Side chain choices for a nanobody against a Methylobacterium DUF6894 protein

The surface this nanobody covers on the DUF6894 domain-containing protein from Methylobacterium is a hydrophobic patch where helix meets strand, bordered by acidic side chains and a loop. The effects on binding described here are plausible, but both they and the structures are computed predictions, with nothing measured.

The target sequence, possibly one domain of the protein: MARYFFDVHEAHSSIIDHEGVDCAEVSAVSEEALRALCEIAIDNPRKYLDQKLRIIVRDPGDEVVVTASLGLSLAWHAEDADARAA

The starting nanobody: DVQLVESGGGLVQPGGSLRLSCAASGFLFSLSSMGWFRQAPGKEREFIGAISSDGERTFYAISEKGRFTISRDNSKNTLYLQMNSLRPEDTAVYYCAKLMFFLNRNVSEIVYWGQGTLVTVSS

Here is the predicted structure of the unmutated complex.
Amino acid sequence: MARYFFDVHEAHSSIIDHEGVDCAEVSAVSEEALRALCEIAIDNPRKYLDQKLRIIVRDPGDEVVVTASLGLSLAWHAEDADARAA
Amino acid sequence: DVQLVESGGGLVQPGGSLRLSCAASGFLFSLSSMGWFRQAPGKEREFIGAISSDGERTFYAISEKGRFTISRDNSKNTLYLQMNSLRPEDTAVYYCAKLMFFLNRNVSEIVYWGQGTLVTVSS
């Protein structure tokens, strides 16, 4: 069991985790980071169309052990804008 | 708009039990991790525990291990905190919160809080 710190980084803000959480297995840390990315993005998906969301996990020695990121894309597929205008 | 309304607080004797409720509206409750926090007089708001959106995972502060149980009913948009073996030091205002993610316990980044419900443990 070791304590890990999950920092959240966005284009215009960073939230540094000063509390940390105890994780029973180091292998679960990456899964938790990925889940957190998805959970944050669900609350405001459009925000991550034009910026990346990053989670940086640090160990007790302040060493980065995992970096995970999420970005979204959305493309409209209209038939043919010129044909529609014509 | 997000609304969280706690209820179930009151006066209880040491060793007693109390169940708090948090009624949620204005967001997709079943897709959100939720947490319980408390603030004793003169102290900072502290983390009690969290529950994942589907209710399958829970995480508790070490100091509360074994006495408190978090549950949720997604069909009623309601979060619960069962508190057992209550002690005078559990006297506090209890808050529910919508978390950014399951492991989030940083009070400063939490935007959506309930109004709180007072629990007094006194003989």
């Amino acid at each position: 069991m070791a304590r890990y710190f999950f920092d959240v980084h966005e284009a215009h803000s960073s939230i540094i985790d000063h509390e940390g959480v105890d994780c029973a297995e180091v292998s679960a840390v990456s899964e938790e980071a990925l889940r957190a990315l998805c959970e944050i993005a669900i609350d405001n998906p459009r925000k991550y169309l034009d910026q990346k969301l990053r989670i940086i996990v640090r160990d007790p020695g302040d060493e980065v052990v995992v970096t995970a990121s999420l970005g979204l894309s959305l493309a409209w597929h209209a038939e043919d804008a010129d044909a529609r205008a014509a | 708009d997000v609304q969280l309304v706690e209820s179930g607080g009151g006066l209880v004797q040491p060793g007693g039990s109390l169940r708090l409720s948090c009624a949620a509206s204005g967001f997709l409750f079943s897709l959100s991790s939720m947490g319980w926090f408390r603030q004793a007089p003169g102290k900072e708001r502290e983390f009690i525990g969290a529950i994942s959106s589907d209710g399958e995972r829970t995480f508790y502060a070490i100091s509360e291990k074994g006495r408190f149980t978090i549950s949720r009913d997604n069909s009623k948009n309601t979060l619960y905190l069962q508190m057992n073996s209550l002690r005078p030091e559990d006297t506090a205002v209890y808050y529910c919160a919508k978390l950014m993610f399951f492991l989030n316990r940083n009070v400063s980044e939490i935007v959506y809080w309930g109004q709180g419900t007072l629990v007094t443990v006194s003989s």

Numbering runs sequentially along each chain, with no antibody scheme, and all changes are to the binder. At the start, its CDR3 lays M100, F101 and L103 across the patch and pairs K98 with target D43. In CDR1, L31 rests on target I42 and S33 hydrogen bonds to target E39, while R57 in CDR2 forms a salt bridge with target E32. Each round is compared with the baseline, meaning the best design so far.

Round 1 makes I110K in CDR3, and the result is a better predicted binder. The isoleucine has no lasting contact, whereas lysine hydrogen bonds to target S13 and lies against I15. Its long carbon chain and polar tip probably suit this mixed edge of the patch. Binder R105 also settles against target E19 and is no longer near the like charge of target R3. K110 enters the baseline.

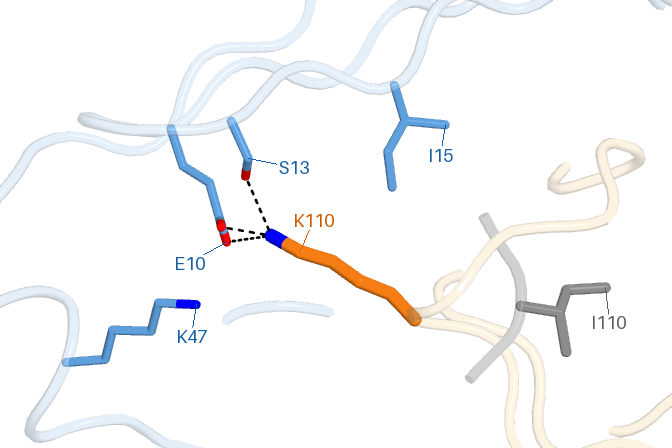
I110K, with the old binder overlaid on the new pose, shows the old side chain in gray, the new in orange, and target E10, S13, I15 and K47 in blue. Only one of the repeated predictions is pictured each time, with dashes for its possible hydrogen bonds; only those that persist from model to model count as bonds in the text.

Round 2 tries M100Y, which the model finds about as likely to bind. Tyrosine keeps methionine's contacts with target I15 and I40, reaches V8 and hydrogen bonds to E10. However, binder N106 loses its hydrogen bond to the backbone of target I16, so gains and losses may cancel. The baseline keeps M100.

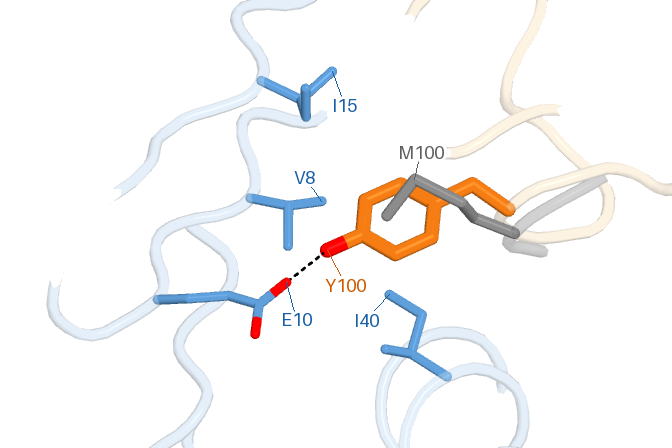
M100Y is shown with target V8, E10, I15 and I40.

Round 3 combines L31N, S32T and F101L, giving a far poorer predicted binder. In the baseline, L31 covers target I42, S32 grazes target E39 and D43, and F101 nests among target F6, V8, A36, E39 and I40. The variant cannot be placed reliably, so its contacts are unknown. Losing the aromatic ring is a reasonable suspect, though the CDR1 changes could contribute.

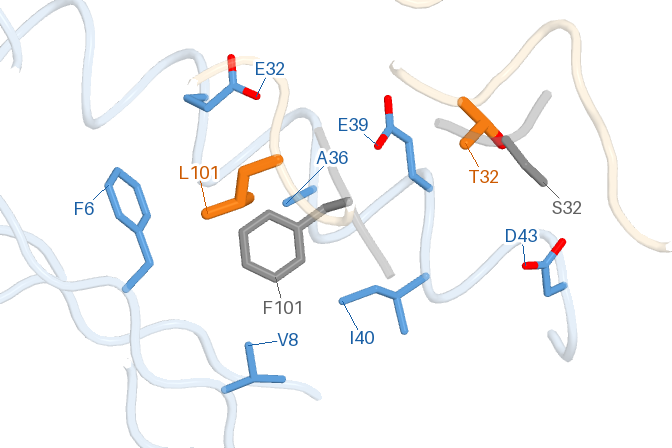
F101L and S32T appear with target residues including F6, V8, E39 and D43.

Round 4 brings R105Y, N106S and K110Q to CDR3, and by the model the design is less likely to bind. Tyrosine rests on target E19 and V21 as arginine does. The shorter serine misses the backbone bond to target I16, and glutamine gives up lysine's hold on target S13 and I15. Those losses seem the likelier cause, but they are not separated.

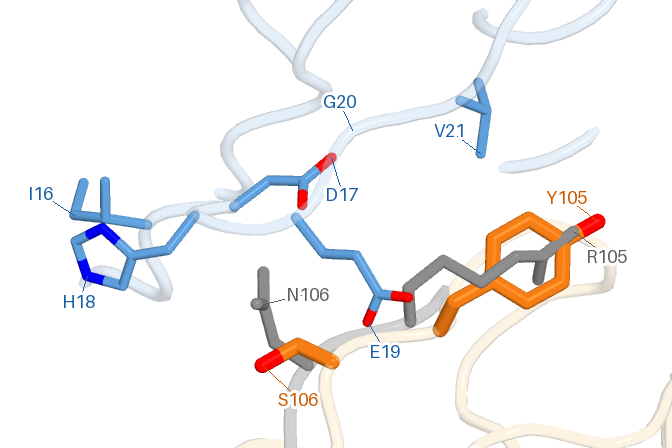
R105Y and N106S are shown along target I16 through V21.

In round 5, K98Q, F101L and R105S yield a much poorer predicted binder. No dependable pose emerges. The changes remove the charge that pairs with target D43, the ring in the hydrophobic patch and the long side chain lying on target E19 and V21. Any of these could matter.

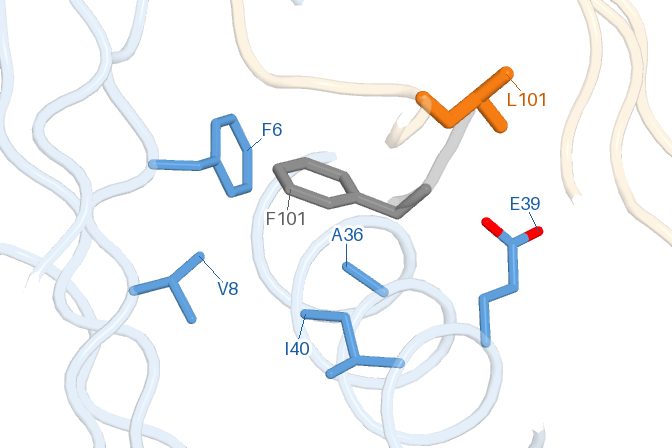
F101L is drawn with target F6, V8, A36, E39 and I40.

Round 6 tests K98Y, M100K and N106T, which leave the nanobody far less likely to bind in the model. Again its position on the target is uncertain. Tyrosine cannot replace the salt bridge to target D43, lysine puts a charge where methionine meets target I15 and I40, and threonine may not reach the target I16 backbone. The round 1 design remains the baseline.

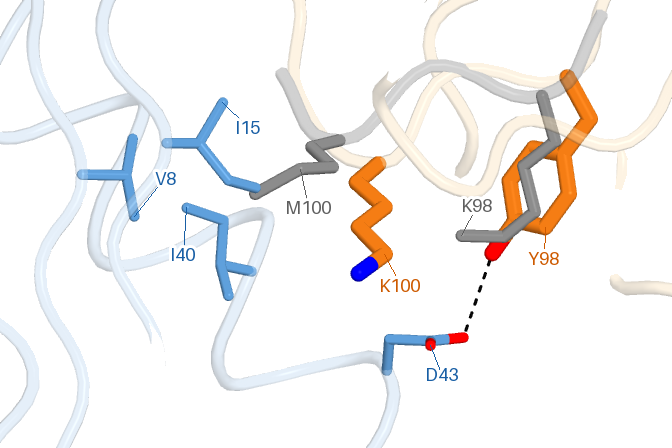
M100K and K98Y appear with target V8, I15, I40 and D43.

Round 7 pairs L31S with N106Q and produces a better predicted binder. Serine only brushes target I42 and E39, and binder M100 loses contact with target I40. Glutamine trades asparagine's backbone bond for packing against D17 and H18 in the target loop. Its extra reach plausibly helps, although neither change is tested alone. Both are carried forward.

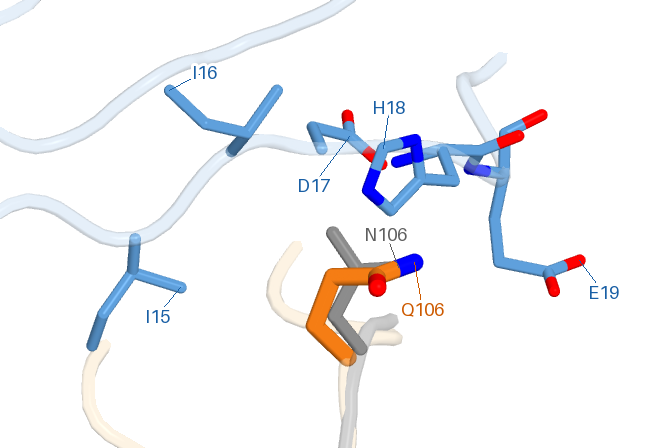
N106Q is shown beside target I15 through E19.

Round 8 makes the single change F101T, and the model rates binding far less likely. Threonine still touches A36 and I40 on the target helix, but loses E39 and the strand residues F6 and V8. Binder Q106 and S108 also shed contacts. The large ring appears to bridge helix and strand in a way that a small, polar side chain cannot.

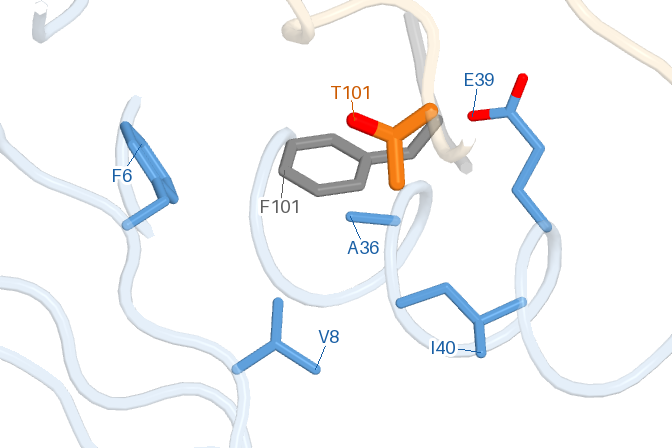
F101T is drawn with target F6, V8, A36, E39 and I40.

Round 9 applies S31L and V111F, for a poorer predicted binder. The restored leucine only skims target E39 and I42, like the serine, and position 111 in CDR3 has no stable contact with either side chain. Binder K110 comes off target I15 while M100 regains target I40. The contacts offer no clear explanation.

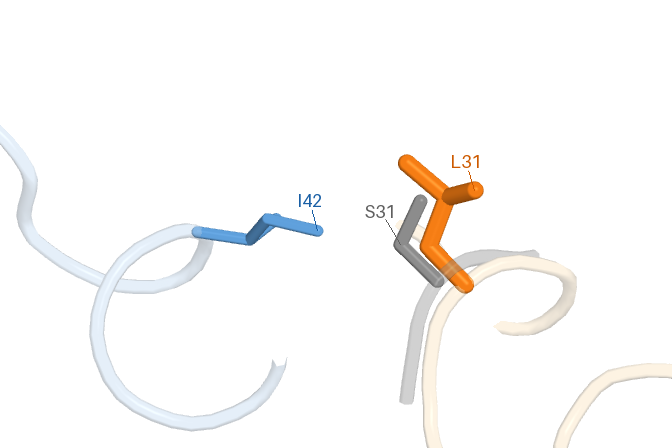
S31L is shown near target I42.

With M100L, L103G and K110L, round 10 is much less likely to bind, by the model. Position 100 shifts from target I15 to I40. Glycine gives up the packing of L103 on target F6, V21 and E32, leaving a faint touch on V21. Leucine at 110 loses all of lysine's contacts, which in this baseline include a salt bridge to target E10. A gap in the hydrophobic cover probably adds to the cost of those lost bonds.

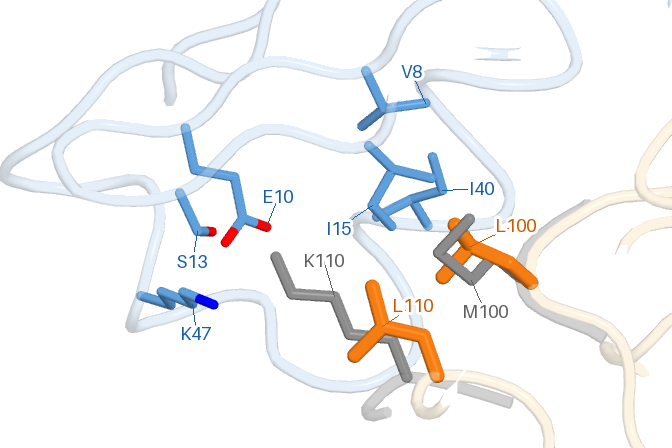
M100L and K110L appear with target V8, E10, S13, I15, I40 and K47.

Round 11 introduces F101M, L103I and K110Y, and a poorer predicted binder results. Methionine retains only target V8 and A36 from the ring's contacts, and isoleucine keeps target F6 and V21 but loses E32. Tyrosine preserves the contacts with target S13 and I15, without the E10 salt bridge. This suggests that hydrophobic replacements also need a matching shape, though the lost charge may share the blame.

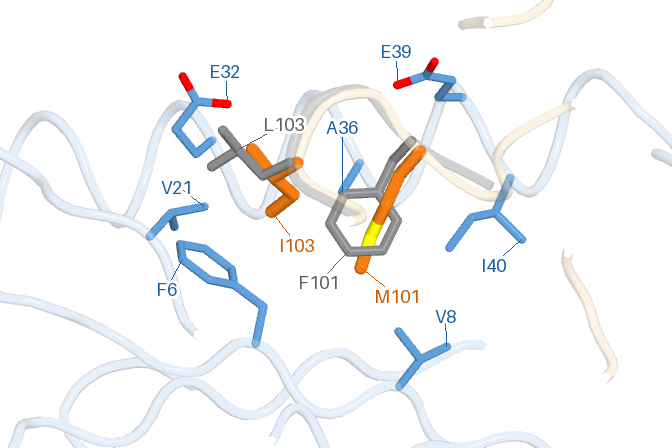
F101M and L103I are shown with target residues including F6, V8, V21, E32 and A36.

Round 12 takes V111F alone, which the model makes less likely to bind. Neither residue holds the target steadily, yet binder K110 loses its bonds to target E10 and S13, and binder S108 leaves target I15. The bulkier side chain seems to disturb its neighbors, which could also account for round 9. The baseline is still the round 7 design.

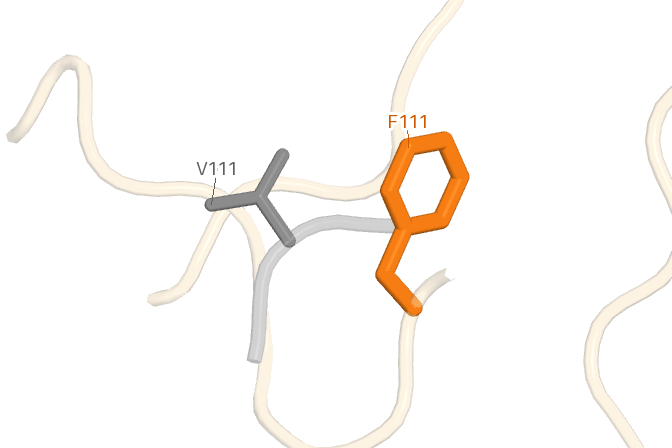
V111F is shown with the old binder overlaid on the new pose and no target residue near enough to draw.

Round 13 combines S32D and R105Y into a far poorer predicted binder. Aspartate replaces a lightly touching serine with a negative charge near target D43, so repulsion is a likely factor. Tyrosine keeps arginine's contact with target E19 but loses V21, while binder Q106 and S108 slip off target H18 and I15, respectively. Either change could be responsible.

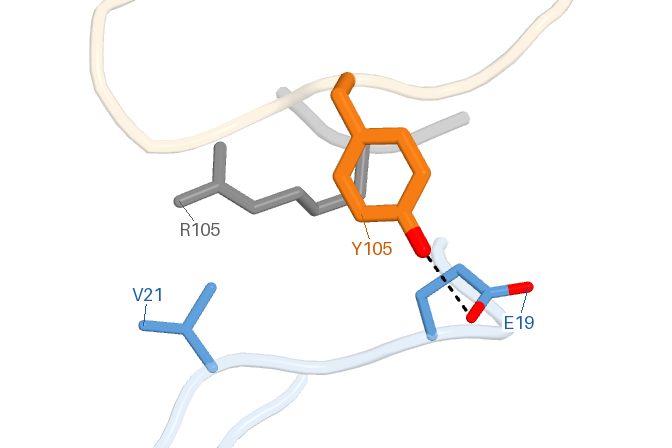
R105Y is drawn with target E19 and V21.

Round 14 makes E109S, K110I and V111F, and this design is more likely to bind, according to the model. Serine lightly touches target I15 and I16, where glutamate has no steady partner. Isoleucine gives up lysine's contacts, along with its closeness to the like charge of target K47. F111 now lies on target I15, and binder Q106 gains a backbone bond to target I16 and packing on E19. Since V111F alone is unfavorable, its new neighbors may be what lets the ring reach the target. All three changes join the baseline.

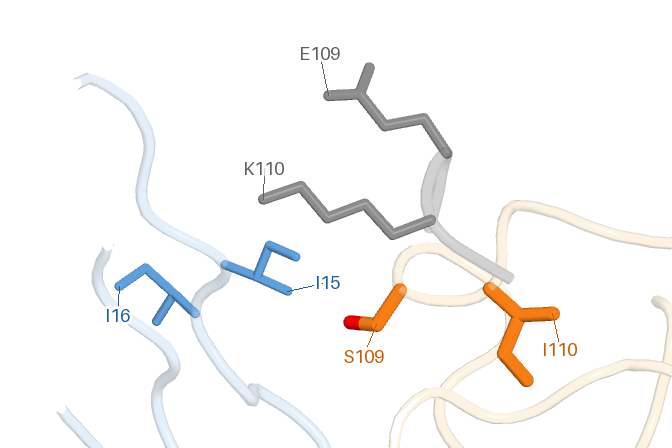
K110I and E109S appear with target I15 and I16, the old binder overlaid on the new pose.

Round 15 tries S33N and S109V, giving a much poorer predicted binder. The model settles on no trustworthy pose. In the baseline, S33 bonds to target E39 through both backbone and side chain, an arrangement the longer asparagine might upset. Valine could also crowd position 109 near target I15 and I16.

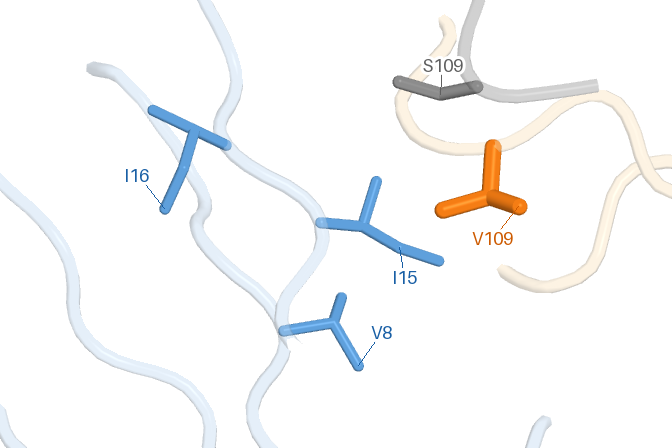
S109V is shown with target V8, I15 and I16, the variant overlaid on the earlier pose.

In round 16, Q106I alone makes modelled binding far less likely. Glutamine hydrogen bonds to the backbone of target I16, H18 and E19. Isoleucine still touches target D17 and E19, but its side chain cannot form those bonds. Despite new contacts from binder F59 and R105, S31, F101 and F111 all lose some packing, suggesting that the amide helps seat the wider interface.

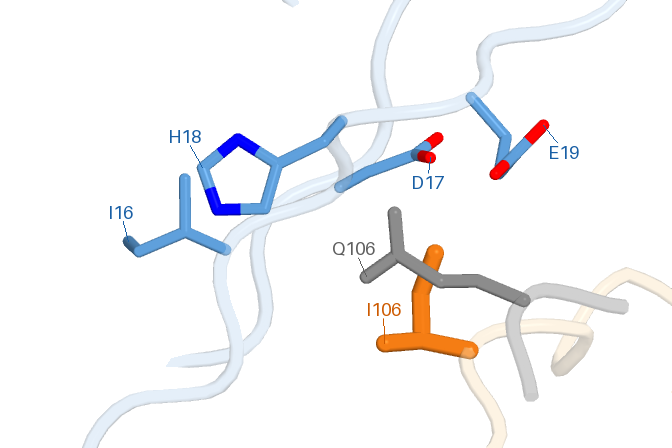
Q106I is drawn beside target I16, D17, H18 and E19.

Round 17 pairs R105N with Q106H, and the outcome is a far poorer predicted binder. Position 105 moves from target V21 to E19, with binder F59 picking up V21. Histidine only grazes target H18 and E19. Although polar, its rigid ring apparently cannot reproduce glutamine's backbone bonds, which fits round 16 without ruling out a cost from R105N.

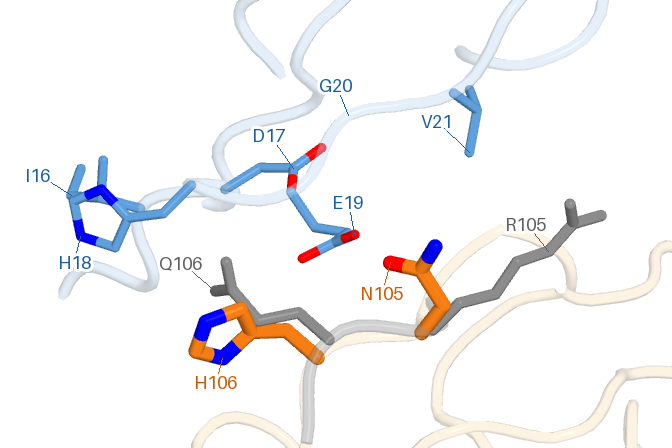
Q106H and R105N are shown along target I16 through V21.

The best design overall comes from round 14. It differs from the start by L31S, N106Q, E109S and V111F, with position 110 back to isoleucine, and it is a far better predicted binder with a confidently modelled interface.

Its sequence: DVQLVESGGGLVQPGGSLRLSCAASGFLFSSSSMGWFRQAPGKEREFIGAISSDGERTFYAISEKGRFTISRDNSKNTLYLQMNSLRPEDTAVYYCAKLMFFLNRQVSSIFYWGQGTLVTVSS

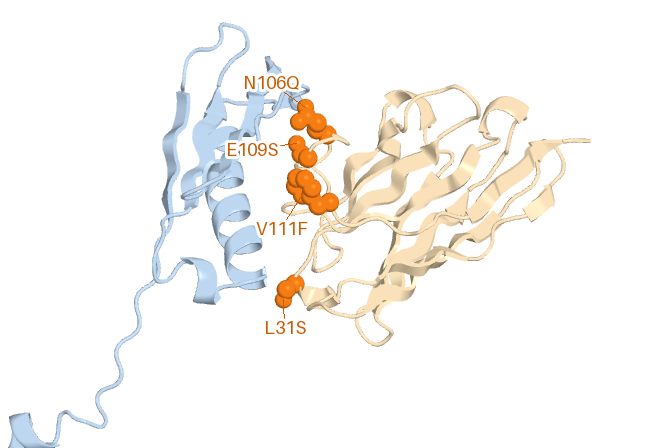
The whole complex has the target in pale blue, the binder in pale orange and the side chains that differ from the start as orange spheres.

For this target, the predictions favor a hydrophobic CDR3 center with well-placed polar groups around it. Single changes most clearly support binder F101, whose ring spans the patch between helix and strand, and Q106, whose amide bonds to the target loop's backbone. Binder L103 extends the cover over target F6 and V21, and position 100 accepts methionine or tyrosine. Along the acidic helix, the best design keeps K98, S33 and R57 against target D43, E39 and E32, respectively, though none is tested alone. Near target I15, the model favors either K110 or the combination of S109, I110 and F111, so that stretch is best treated as a unit.

The predictions argue against shrinking F101, losing the backbone bonds at 106 or adding F111 without regard to its neighbors. With less certainty, because the changes come in groups, they also disfavor glycine at 103, a charge at 100, a neutral residue at 98 and an acidic side chain near target D43.